# Recognition of a Chitinophaga TPR protein by an antibody Fv

The target was a tetratricopeptide repeat (TPR)-containing protein from Chitinophaga, possibly a single domain of it. Its site consisted largely of helical surface, with adjoining loops, and mixed polar with nonpolar side chains.

Target sequence: MLNMVLELSPNDGVAYNNRGYVKYKKNDLKEALKDIERAIKYYPANSYAFRNRALIYFAMKQPDKACVDLQRAIQLGFTPMYGNEVQELLEKHCLLNGTH

Starting Fv: VH: DVQLQESGPSLVKPSQTLSLTCSVTGDSIRYGLWSWIRKFPGNRLEYMGFVNPVGVTDYNPSLKSRISITRDTSKNQYYLDLNSVTTEDTATYYCANLDYGYWGQGTLVTVSA VL: DIVLTQSPATLSVTPGNSVSLSCRASQSVLTALHWYQQKSHESPRLLIKYADELESGIPSRFSGSGSGTDFTLSINSVETEDFGMYFCQQGYKDPWTFGGGTKLEIK

Folding the sequences together gives this model.
């Protein structure tokens, strides 16, 4: 369980990101958000953490905040590192000039 | 505690290349978006570009072909080159990480014959 | 490019009074709008990020509001140290852009 890793290394941004995603998968959205915000605090360049926070914000019905986070993940280099998922989410959900 | 410091010439002649260095302490430039911003006489701010964690740059289209931003992660420094300057490039140049609100002190560069 | 229009260009205020500064974007930037203060001979200082999030160490008399295209920075009970330039900046669309600034000066 990631809780022990964080007791030993409380500033581990990667571990917070991973634990936050697990909580998101369990639909524990408020606690997932807390973990992801710590992940960003301790590893602010983690483009994957912004992707995860966007998913949490979508589940919380806060699409504007999600779209800001998806754009941030793109700026941090998500696509060359992990592929097109964030770009596809932006196109599907964040249509600033869209017709859909 | 992150500190950014610009260094380079204060006077550049027209048609030359303006070259500046940003030295960063207290955090690694391998992480985050590391930017150059300039402030013209009359207080207008212009975003020039950034380098991201994977080394990819994004430039203001108004400066394309003239601007280059590079980095040396072993020295924890990143650089601005602005080619073919004119007197309109006279400004105070800042290095910055805007996500955290970190700015250098700024360096005035005057372009004059 | 997204144009940020700040108004008024100059705002004269007696210390102790409250003010609001406007920033209007030419197209939506959602909540990716940030506010900076720059005093004479200093670097800009981040006050508010993401429209309404007060930066650590910034006095609570500063607050931000808005989303989309219309944003406001409010200063409740202006103090003499607050005089200077205020800029908005959008970080949603490339290139990032700044507003033209509002000068807050003593009346």
């Amino acid at each position: 369980m990631l809780n022990m890793v964080l007791e030993l290394s409380p500033n581990d941004g990667v571990a917070y990101n991973n634990r936050g995603y697990v909580k998101y998968k369990k639909n524990d959205l408020k606690e997932a958000l807390k973990d992801i915000e710590r992940a960003i605090k301790y590893y602010p360049a983690n483009s994957y953490a912004f992707r995860n926070r966007a998913l949490i914000y979508f589940a919380m019905k806060q699409p504007d905040k999600a779209c800001v986070d998806l754009q941030r993940a793109i700026q941090l280099g998500f696509t060359p590192m992990y592929g097109n998922e964030v770009q596809e989410l932006l196109e599907k959900h964040c249509l600033l000039n869209g017709t859909h | 505690d992150v500190q950014l410091q610009e260094s380079g010439p204060s006077l550049v002649k027209p048609s030359q290349t303006l070259s500046l260095t940003c030295s960063v302490t207290g955090d690694s430039i391998r992480y985050g978006l590391w930017s150059w911003i300039r402030k013209f006489p009359g207080n207008r701010l212009e975003y020039m570009g950034f380098v991201n964690p994977v080394g990819v740059t994004d430039y203001n289209p108004s400066l394309k072909s003239r601007i280059s931003i590079t980095r040396d992660t072993s020295k924890n420094q990143y650089y601005l080159d602005l080619n073919s300057v004119t007197t309109e490039d006279t400004a105070t140049y800042y290095c910055a990480n805007l996500d955290y609100g970190y700015w250098g002190q700024g360096t005035l560069v005057t372009v004059s014959a | 490019d997204i144009v940020l229009t700040q108004s008024p260009a100059t705002l004269s205020v007696t210390p102790g009074n409250s003010v609001s500064l406007s920033c209007r974007a030419s197209q939506s930037v959602l909540t990716a709008l940030h506010w900076y203060q720059q005093k004479s001979h200093e670097s800009p200082r981040l006050l508010i990020k993401y429209a309404d999030e007060l930066e650590s160490g910034i006095p609570s008399r500063f607050s931000g509001s808005g989303s989309g295209t219309d944003f406001t920075l409010s200063i409740n009970s202006v103090e003499t140290e607050d005089f200077g330039m205020y800029f908005c900046q959008q970080g949603y669309k490339d290139p990032w852009t700044f507003g033209g600034g509002t000068k807050l000066e003593i009346k």

All structures and outcomes described here were predicted by computer, and none was tested in the laboratory. Antibody residues are marked HC (heavy chain) or LC (light chain) and numbered sequentially along each chain; unmarked residues belong to the target. Each mutant was built on and compared with the template, the best design up to that point.

## The light chain around V68 and Q71

LC L30I altered a CDR-L1 leucine that rested against D64, C67 and V68. Predicted affinity decreased, and the leucine was kept. Isoleucine still met D64 and V68 but missed C67, while nearby LC A32 lost touch with V68. Moving the branch closer to the backbone may have shortened the side chain's reach across the helix.

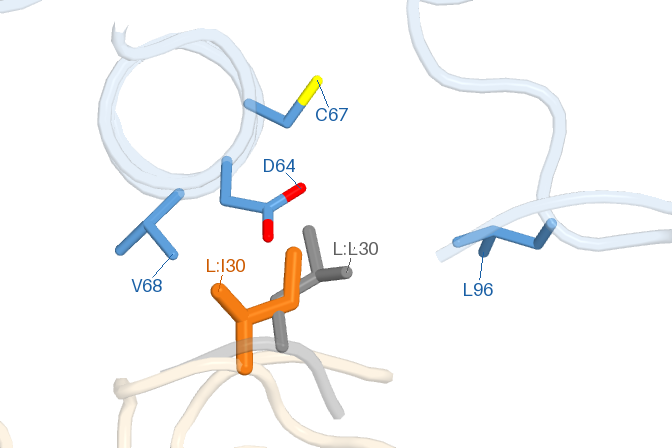
LC L30I beside D64, C67, V68 and L96, with the old side chain gray, the new one orange and target residues blue. These views use one predicted model apiece and draw its polar contacts as dashes; the discussion ignores those that don't recur across predictions.

LC Y92F removed the hydroxyl from a CDR-L3 tyrosine that lay against V68, Q71 and L96 and hydrogen-bonded to Q71 through its backbone. The mutant came out level in the prediction and was not adopted. Phenylalanine preserved all these contacts, suggesting that the hydroxyl contributed little.

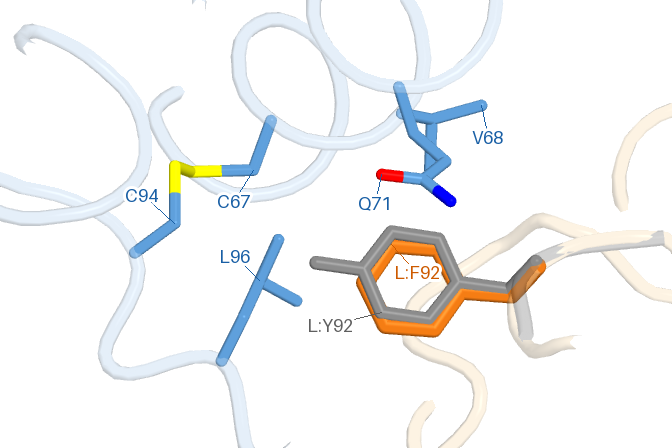
LC Y92F with C67, V68, Q71, C94 and L96.

LC Y92N replaced the same ring, seated on V68, Q71 and L96, with a small amide. This mutant was expected to be a weaker binder and was set aside. Asparagine only grazed V68 and Q71, and the backbone hydrogen bond disappeared. Taken with the phenylalanine result, this implied that the broad ring both covered the surface and helped position the loop.

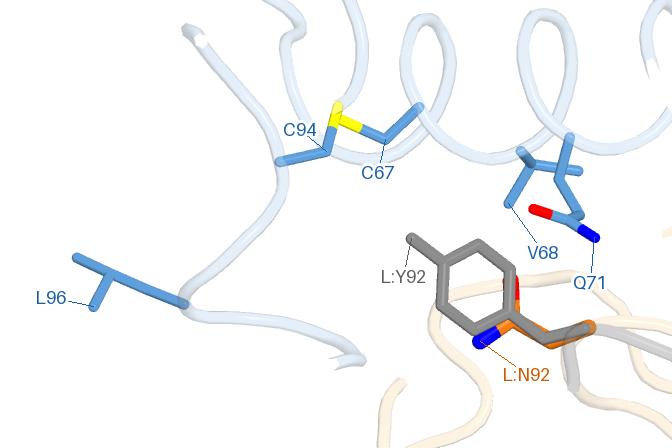
LC Y92N with C67, V68, Q71, C94 and L96.

## The heavy chain around Q75 and L76

HC N52D changed a CDR-H2 asparagine that hydrogen-bonded to the backbone of Q75 and leaned on L76. Predicted affinity decreased sharply, and the template stood. The mutant could not be placed reliably on the target, so its contacts were unknown. Asparagine can donate a hydrogen bond to a backbone carbonyl, whereas aspartate offers only acceptors and a charge that is costly to bury, a plausible cause of the loss.

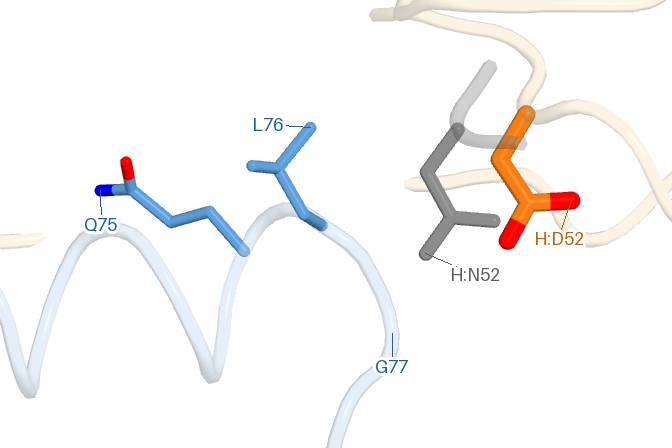
HC N52D laid onto the template's pose, beside Q75, L76 and G77.

HC G32A and HC N52E were introduced together. The glycine had brushed A45 and L76, while the asparagine had engaged Q75 and L76. The pair came out behind in the prediction and was dropped. Alanine met P44, but glutamate lost the bond to Q75 and scarcely reached L76.

Contacts also shifted elsewhere. HC Y31 and HC Y100 gained hydrogen bonds to the backbones of A45 and K41, respectively, and LC W96 met R72, while HC P53 left L76 and LC G91 lost its bond to Q75. The Fv appeared to have settled differently, though neither substitution could be blamed alone.

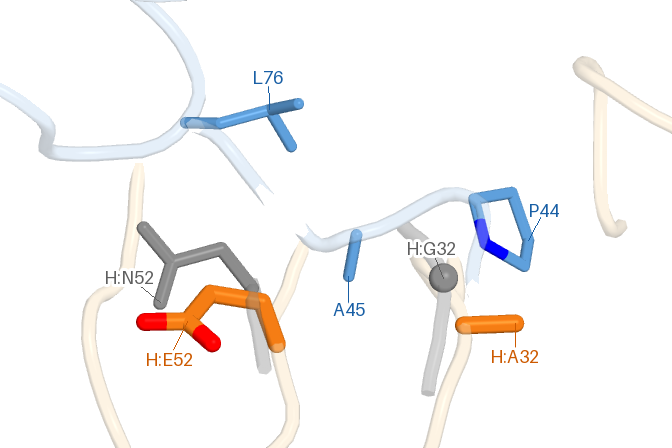
HC N52E and HC G32A near P44, A45 and L76, with the old binder laid onto the new pose.

HC L33F enlarged a CDR-H1 leucine nestled among R72, Q75 and L76. The mutant was expected to be a much weaker binder, so leucine stayed. No dependable binding arrangement emerged. A rigid ring was probably too large for a space enclosed by these target residues.

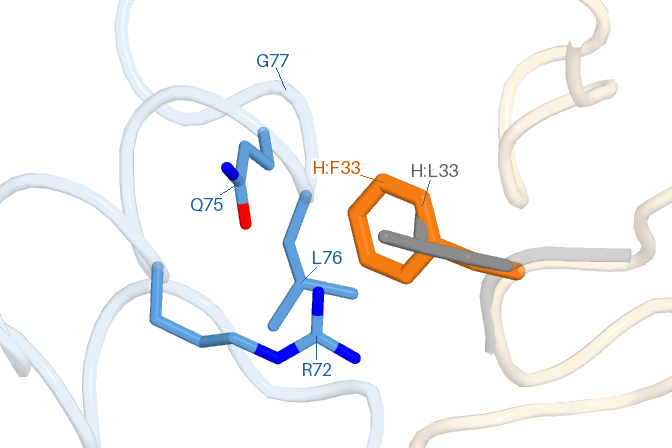
HC L33F laid onto the template's pose, beside R72, Q75, L76 and G77.

## The Y43 loop and the flanks of the site

HC Y100A truncated a CDR-H3 tyrosine that touched P44. Predicted affinity increased, and the mutant became the template. Alanine made no persistent contact with the target, so the contacts did not explain the gain. The large ring may have hindered the seating of the rest of the interface.

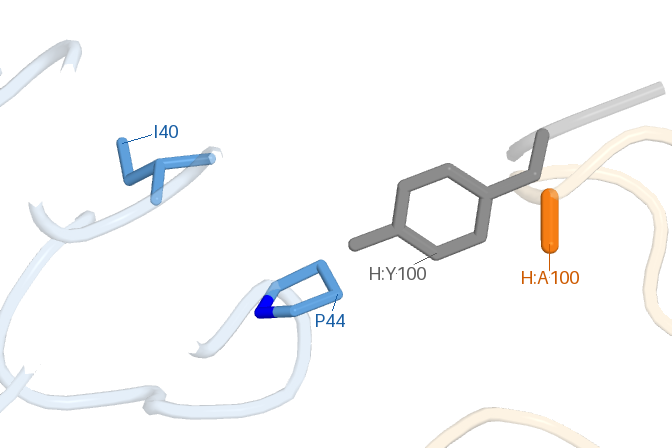
HC Y100A near I40 and P44.

HC Y31R replaced a CDR-H1 tyrosine that, in this template, lay against Y43. Predicted affinity was essentially unchanged, and the substitution was not retained. Arginine kept the Y43 contact and added a hydrogen bond to the backbone of Y42. The cost of ordering and desolvating a flexible, charged side chain may have offset that bond.

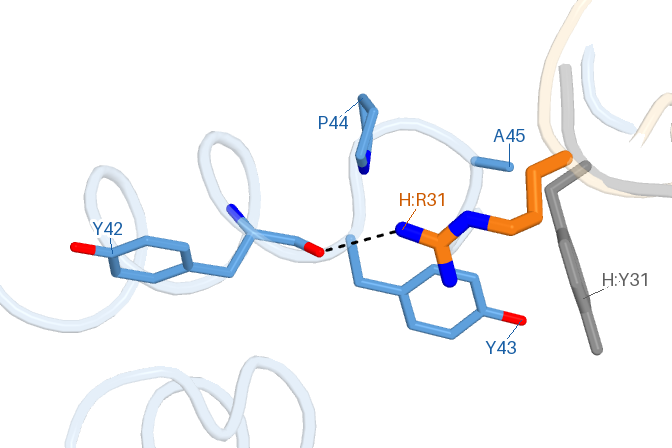
HC Y31R with Y42, Y43, P44 and A45.

LC L30I was then made on the template carrying HC Y100A, where the leucine touched D64 and V68. The prediction put the two designs about level, and leucine remained. Isoleucine held the same contacts, although LC A32 again lost V68. This template already lacked the leucine's contact with C67, which might explain why the substitution cost less than before.

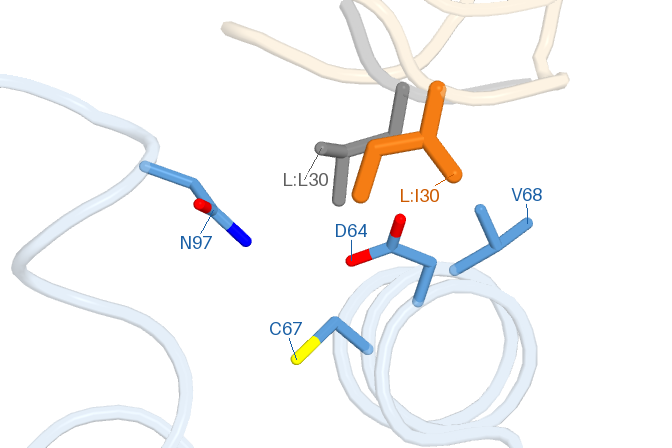
LC L30I with D64, C67, V68 and N97.

## CDR-H1 and CDR-L3

HC G32V was combined with LC Y92K. The glycine had lightly touched A45 and L76; the tyrosine had covered V68 and Q71, with a backbone hydrogen bond to the latter. The mutant came out far behind in the prediction and was discarded. Valine only skimmed A45, lysine made marginal contact with Q71 and L96, and HC F50 lost its contact with Q75. Loss of the ring probably contributed, as with LC Y92N, but its effect could not be separated from the valine's.

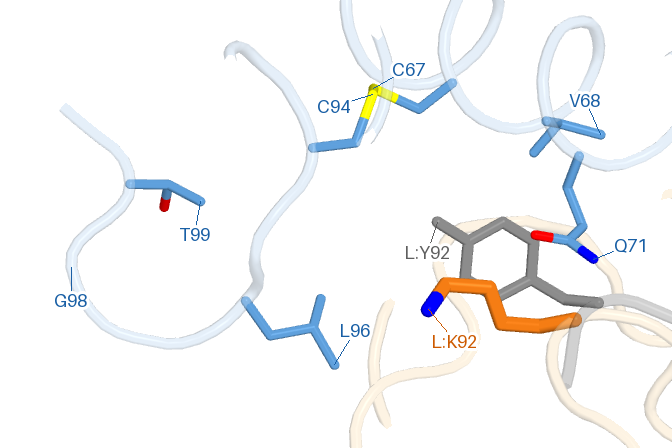
LC Y92K with surrounding target residues, including V68, Q71 and L96.

LC G91S added a small side chain to a CDR-L3 glycine whose backbone hydrogen-bonded to Q75. The mutant was expected to be a stronger binder and took over as the template. Serine preserved the backbone bond, and LC K93 came into contact with L96. Being less flexible than glycine, serine may have steadied the loop in a useful conformation.

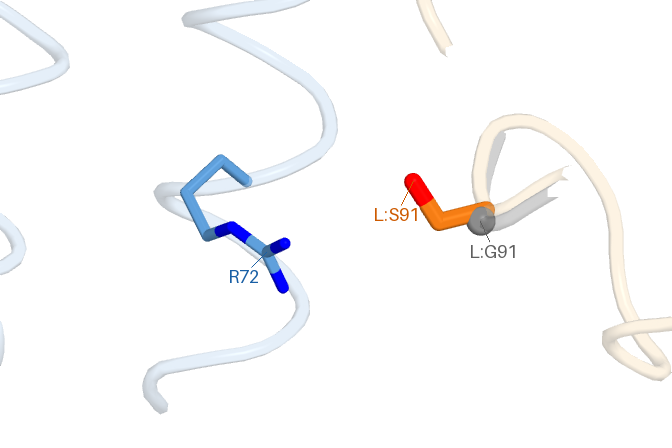
LC G91S beside R72.

HC G32I placed a branched side chain at the glycine that skirted A45 and L76. Predicted affinity decreased greatly, and glycine was retained. Isoleucine hardly engaged A45, while neighboring HC L33 lost Q75 and LC K93 lost L96. Bulk here probably displaced CDR-H1, an interpretation consistent with the earlier paired mutants containing alanine or valine.

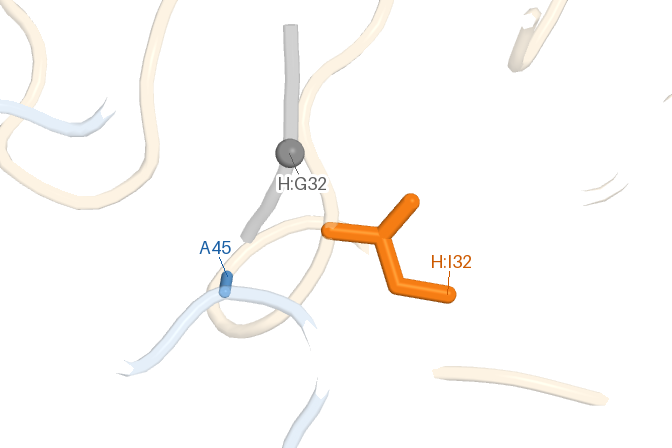
HC G32I beside A45.

HC Y31F and LC P95S were made together. The tyrosine rested on Y43 and A45, whereas the CDR-L3 proline had no lasting target contact. The pair came out ahead in the prediction, and both entered the template. Phenylalanine kept Y43 and A45, and serine, like proline, made no regular contact, leaving the gain unexplained by contacts. Either a less polar ring or a change in CDR-L3 geometry could have been responsible.

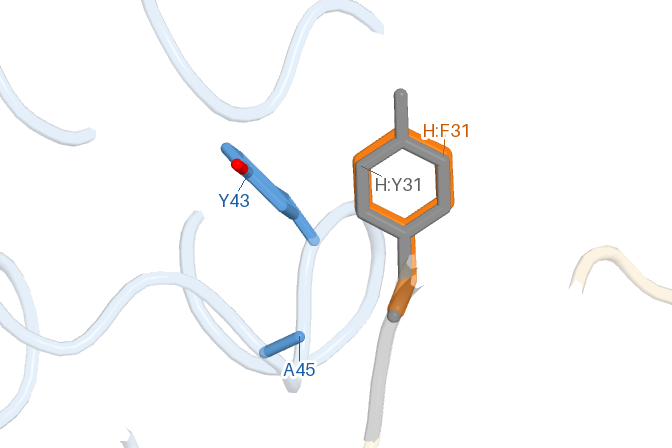
HC Y31F with Y43 and A45.

## CDR-H2 and the D64 end of the helix

HC N52E, now on its own, replaced the asparagine that bonded to the Q75 backbone and touched L76. The mutant fell far behind in the prediction and was rejected. Glutamate lost the hydrogen bond and made only glancing contact with Q75, L76, G77 and P80. Every mutant with an acid here had fared poorly, suggesting that this backbone site favored a neutral hydrogen-bond donor.

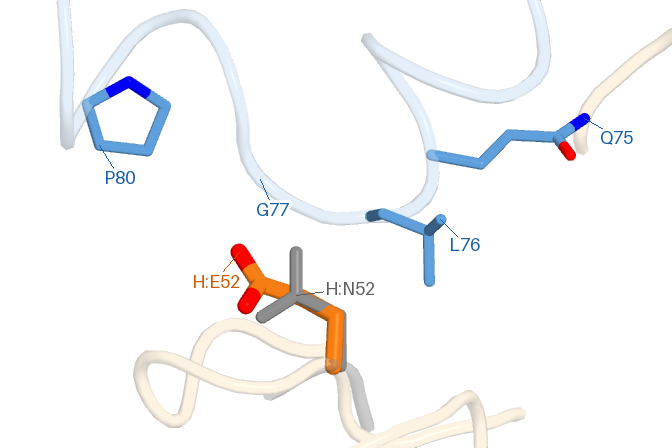
HC N52E with Q75, L76, G77 and P80.

HC F50A removed a CDR-H2 ring lying against Q75, while LC L30F enlarged the leucine on D64 and V68. Predicted affinity decreased, and neither was carried forward. The new phenylalanine extended its contacts to C67 and L96, and LC Y92 gained a backbone hydrogen bond to Q75. However, alanine no longer reached the target, and HC L33 lost R72. Looser packing around Q75 may have outweighed the added contacts, although neither substitution was tested alone.

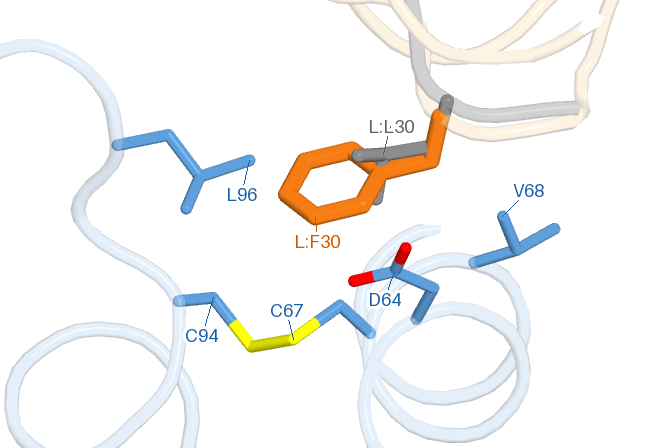
LC L30F with D64, C67, V68, C94 and L96.

## The surroundings of R72

HC D99E lengthened the CDR-H3 aspartate that formed a salt bridge with R72. Predicted affinity held about steady, and aspartate was kept. Glutamate maintained the bridge and also lay against the arginine. The charge pair seemed to tolerate either length, with no evident benefit from the extra contact.

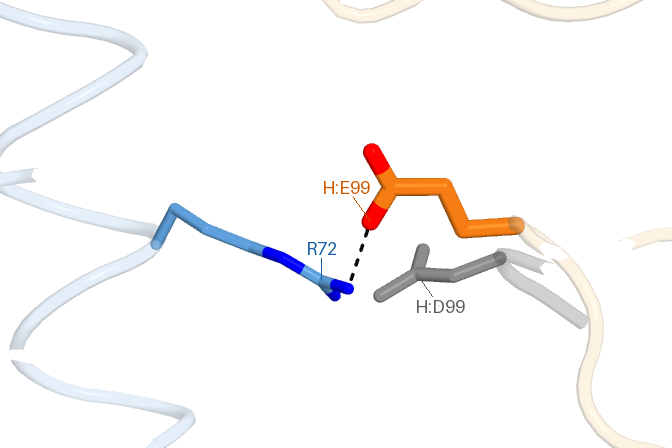
HC D99E beside R72.

LC T31V accompanied LC S91Y. The CDR-L1 threonine had only grazed V68, while the serine in this template hydrogen-bonded to R72 and, through its backbone, to Q75. The mutant was expected to be a weaker binder and was not kept. Valine reached K65; tyrosine retained the backbone bond but lay against R72 without hydrogen-bonding to it. A small polar partner may have suited the arginine better, though the valine's share was unresolved.

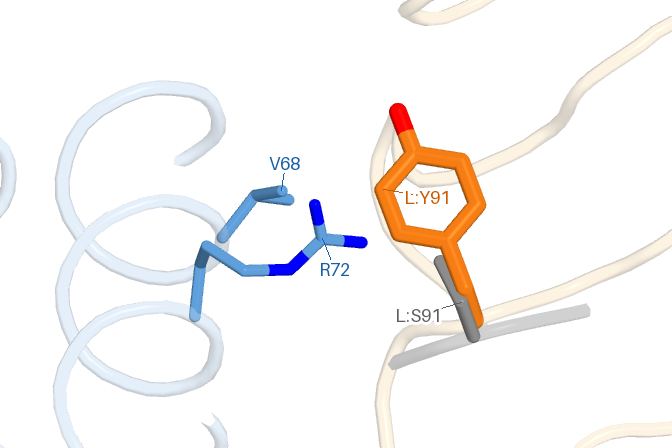
LC S91Y with V68 and R72.

LC Y50R and LC W96R exchanged aromatic residues for arginines. The CDR-L2 tyrosine had touched V68 and hydrogen-bonded to R72, and the CDR-L3 tryptophan had rested against Q75. Predicted affinity decreased steeply, leaving the template in place. LC R50 made no sustained contact, LC R96 hydrogen-bonded to Q75 but sat close to R72, and HC L33 lost R72. Repulsion between like charges and the loss of aromatic packing were both plausible causes, and the pairing did not distinguish them.

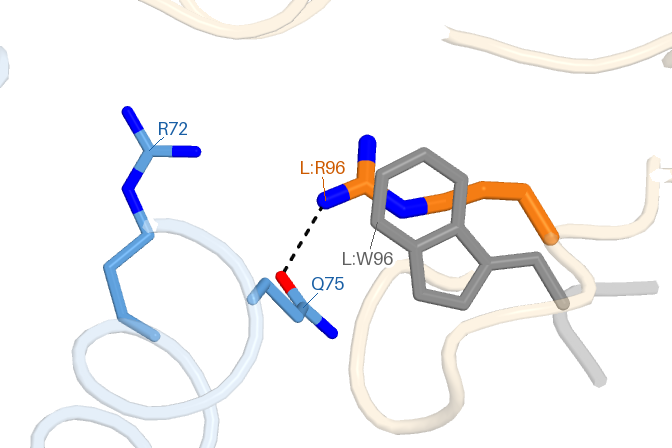
LC W96R with R72 and Q75.

## The interface as a whole

The best design carried HC Y31F, HC Y100A, LC G91S and LC P95S. It came out far ahead of the starting Fv in the prediction, and its interface was modelled with confidence.

Final Fv: VH: DVQLQESGPSLVKPSQTLSLTCSVTGDSIRFGLWSWIRKFPGNRLEYMGFVNPVGVTDYNPSLKSRISITRDTSKNQYYLDLNSVTTEDTATYYCANLDAGYWGQGTLVTVSA VL: DIVLTQSPATLSVTPGNSVSLSCRASQSVLTALHWYQQKSHESPRLLIKYADELESGIPSRFSGSGSGTDFTLSINSVETEDFGMYFCQQSYKDSWTFGGGTKLEIK

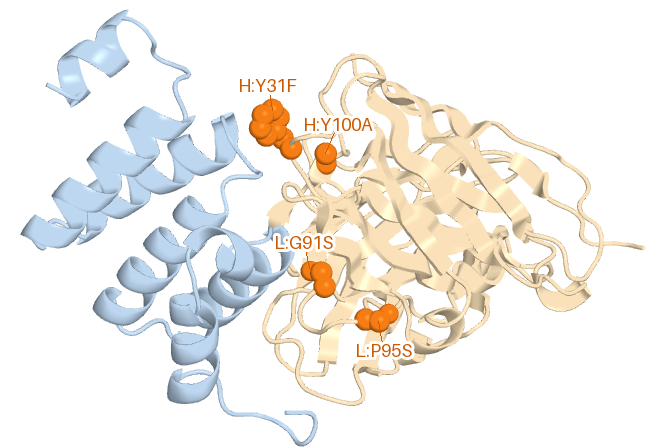
The whole final complex, with the target pale blue, the binder pale orange and side chains that differ from the start as orange spheres.

The predictions favored a binder that closely enclosed the helical stretch from V68 to L76. At R72 they favored an acid of either length at HC 99, with hydrogen bonds from LC Y50 and a small serine at LC 91. Around Q75 and L76, the preferred arrangement had leucine at HC 33 and a neutral amide at HC 52, supported by HC F50, HC P53 and LC W96. V68 and Q71 were best covered by an aromatic ring at LC 92, with leucine at LC 30 alongside. At the Y43 loop, HC 31 was more permissive, with phenylalanine in the best design, and alanine was preferred to tyrosine at HC 100.

The predictions disfavored acids at HC 52, a ring at HC 33, bulk in place of HC G32, a small polar residue at LC 92 and, less certainly, positive charge beside R72. Added contacts alone were a poor guide to predicted affinity, and the substitutions that came out ahead all left the central polar interactions intact.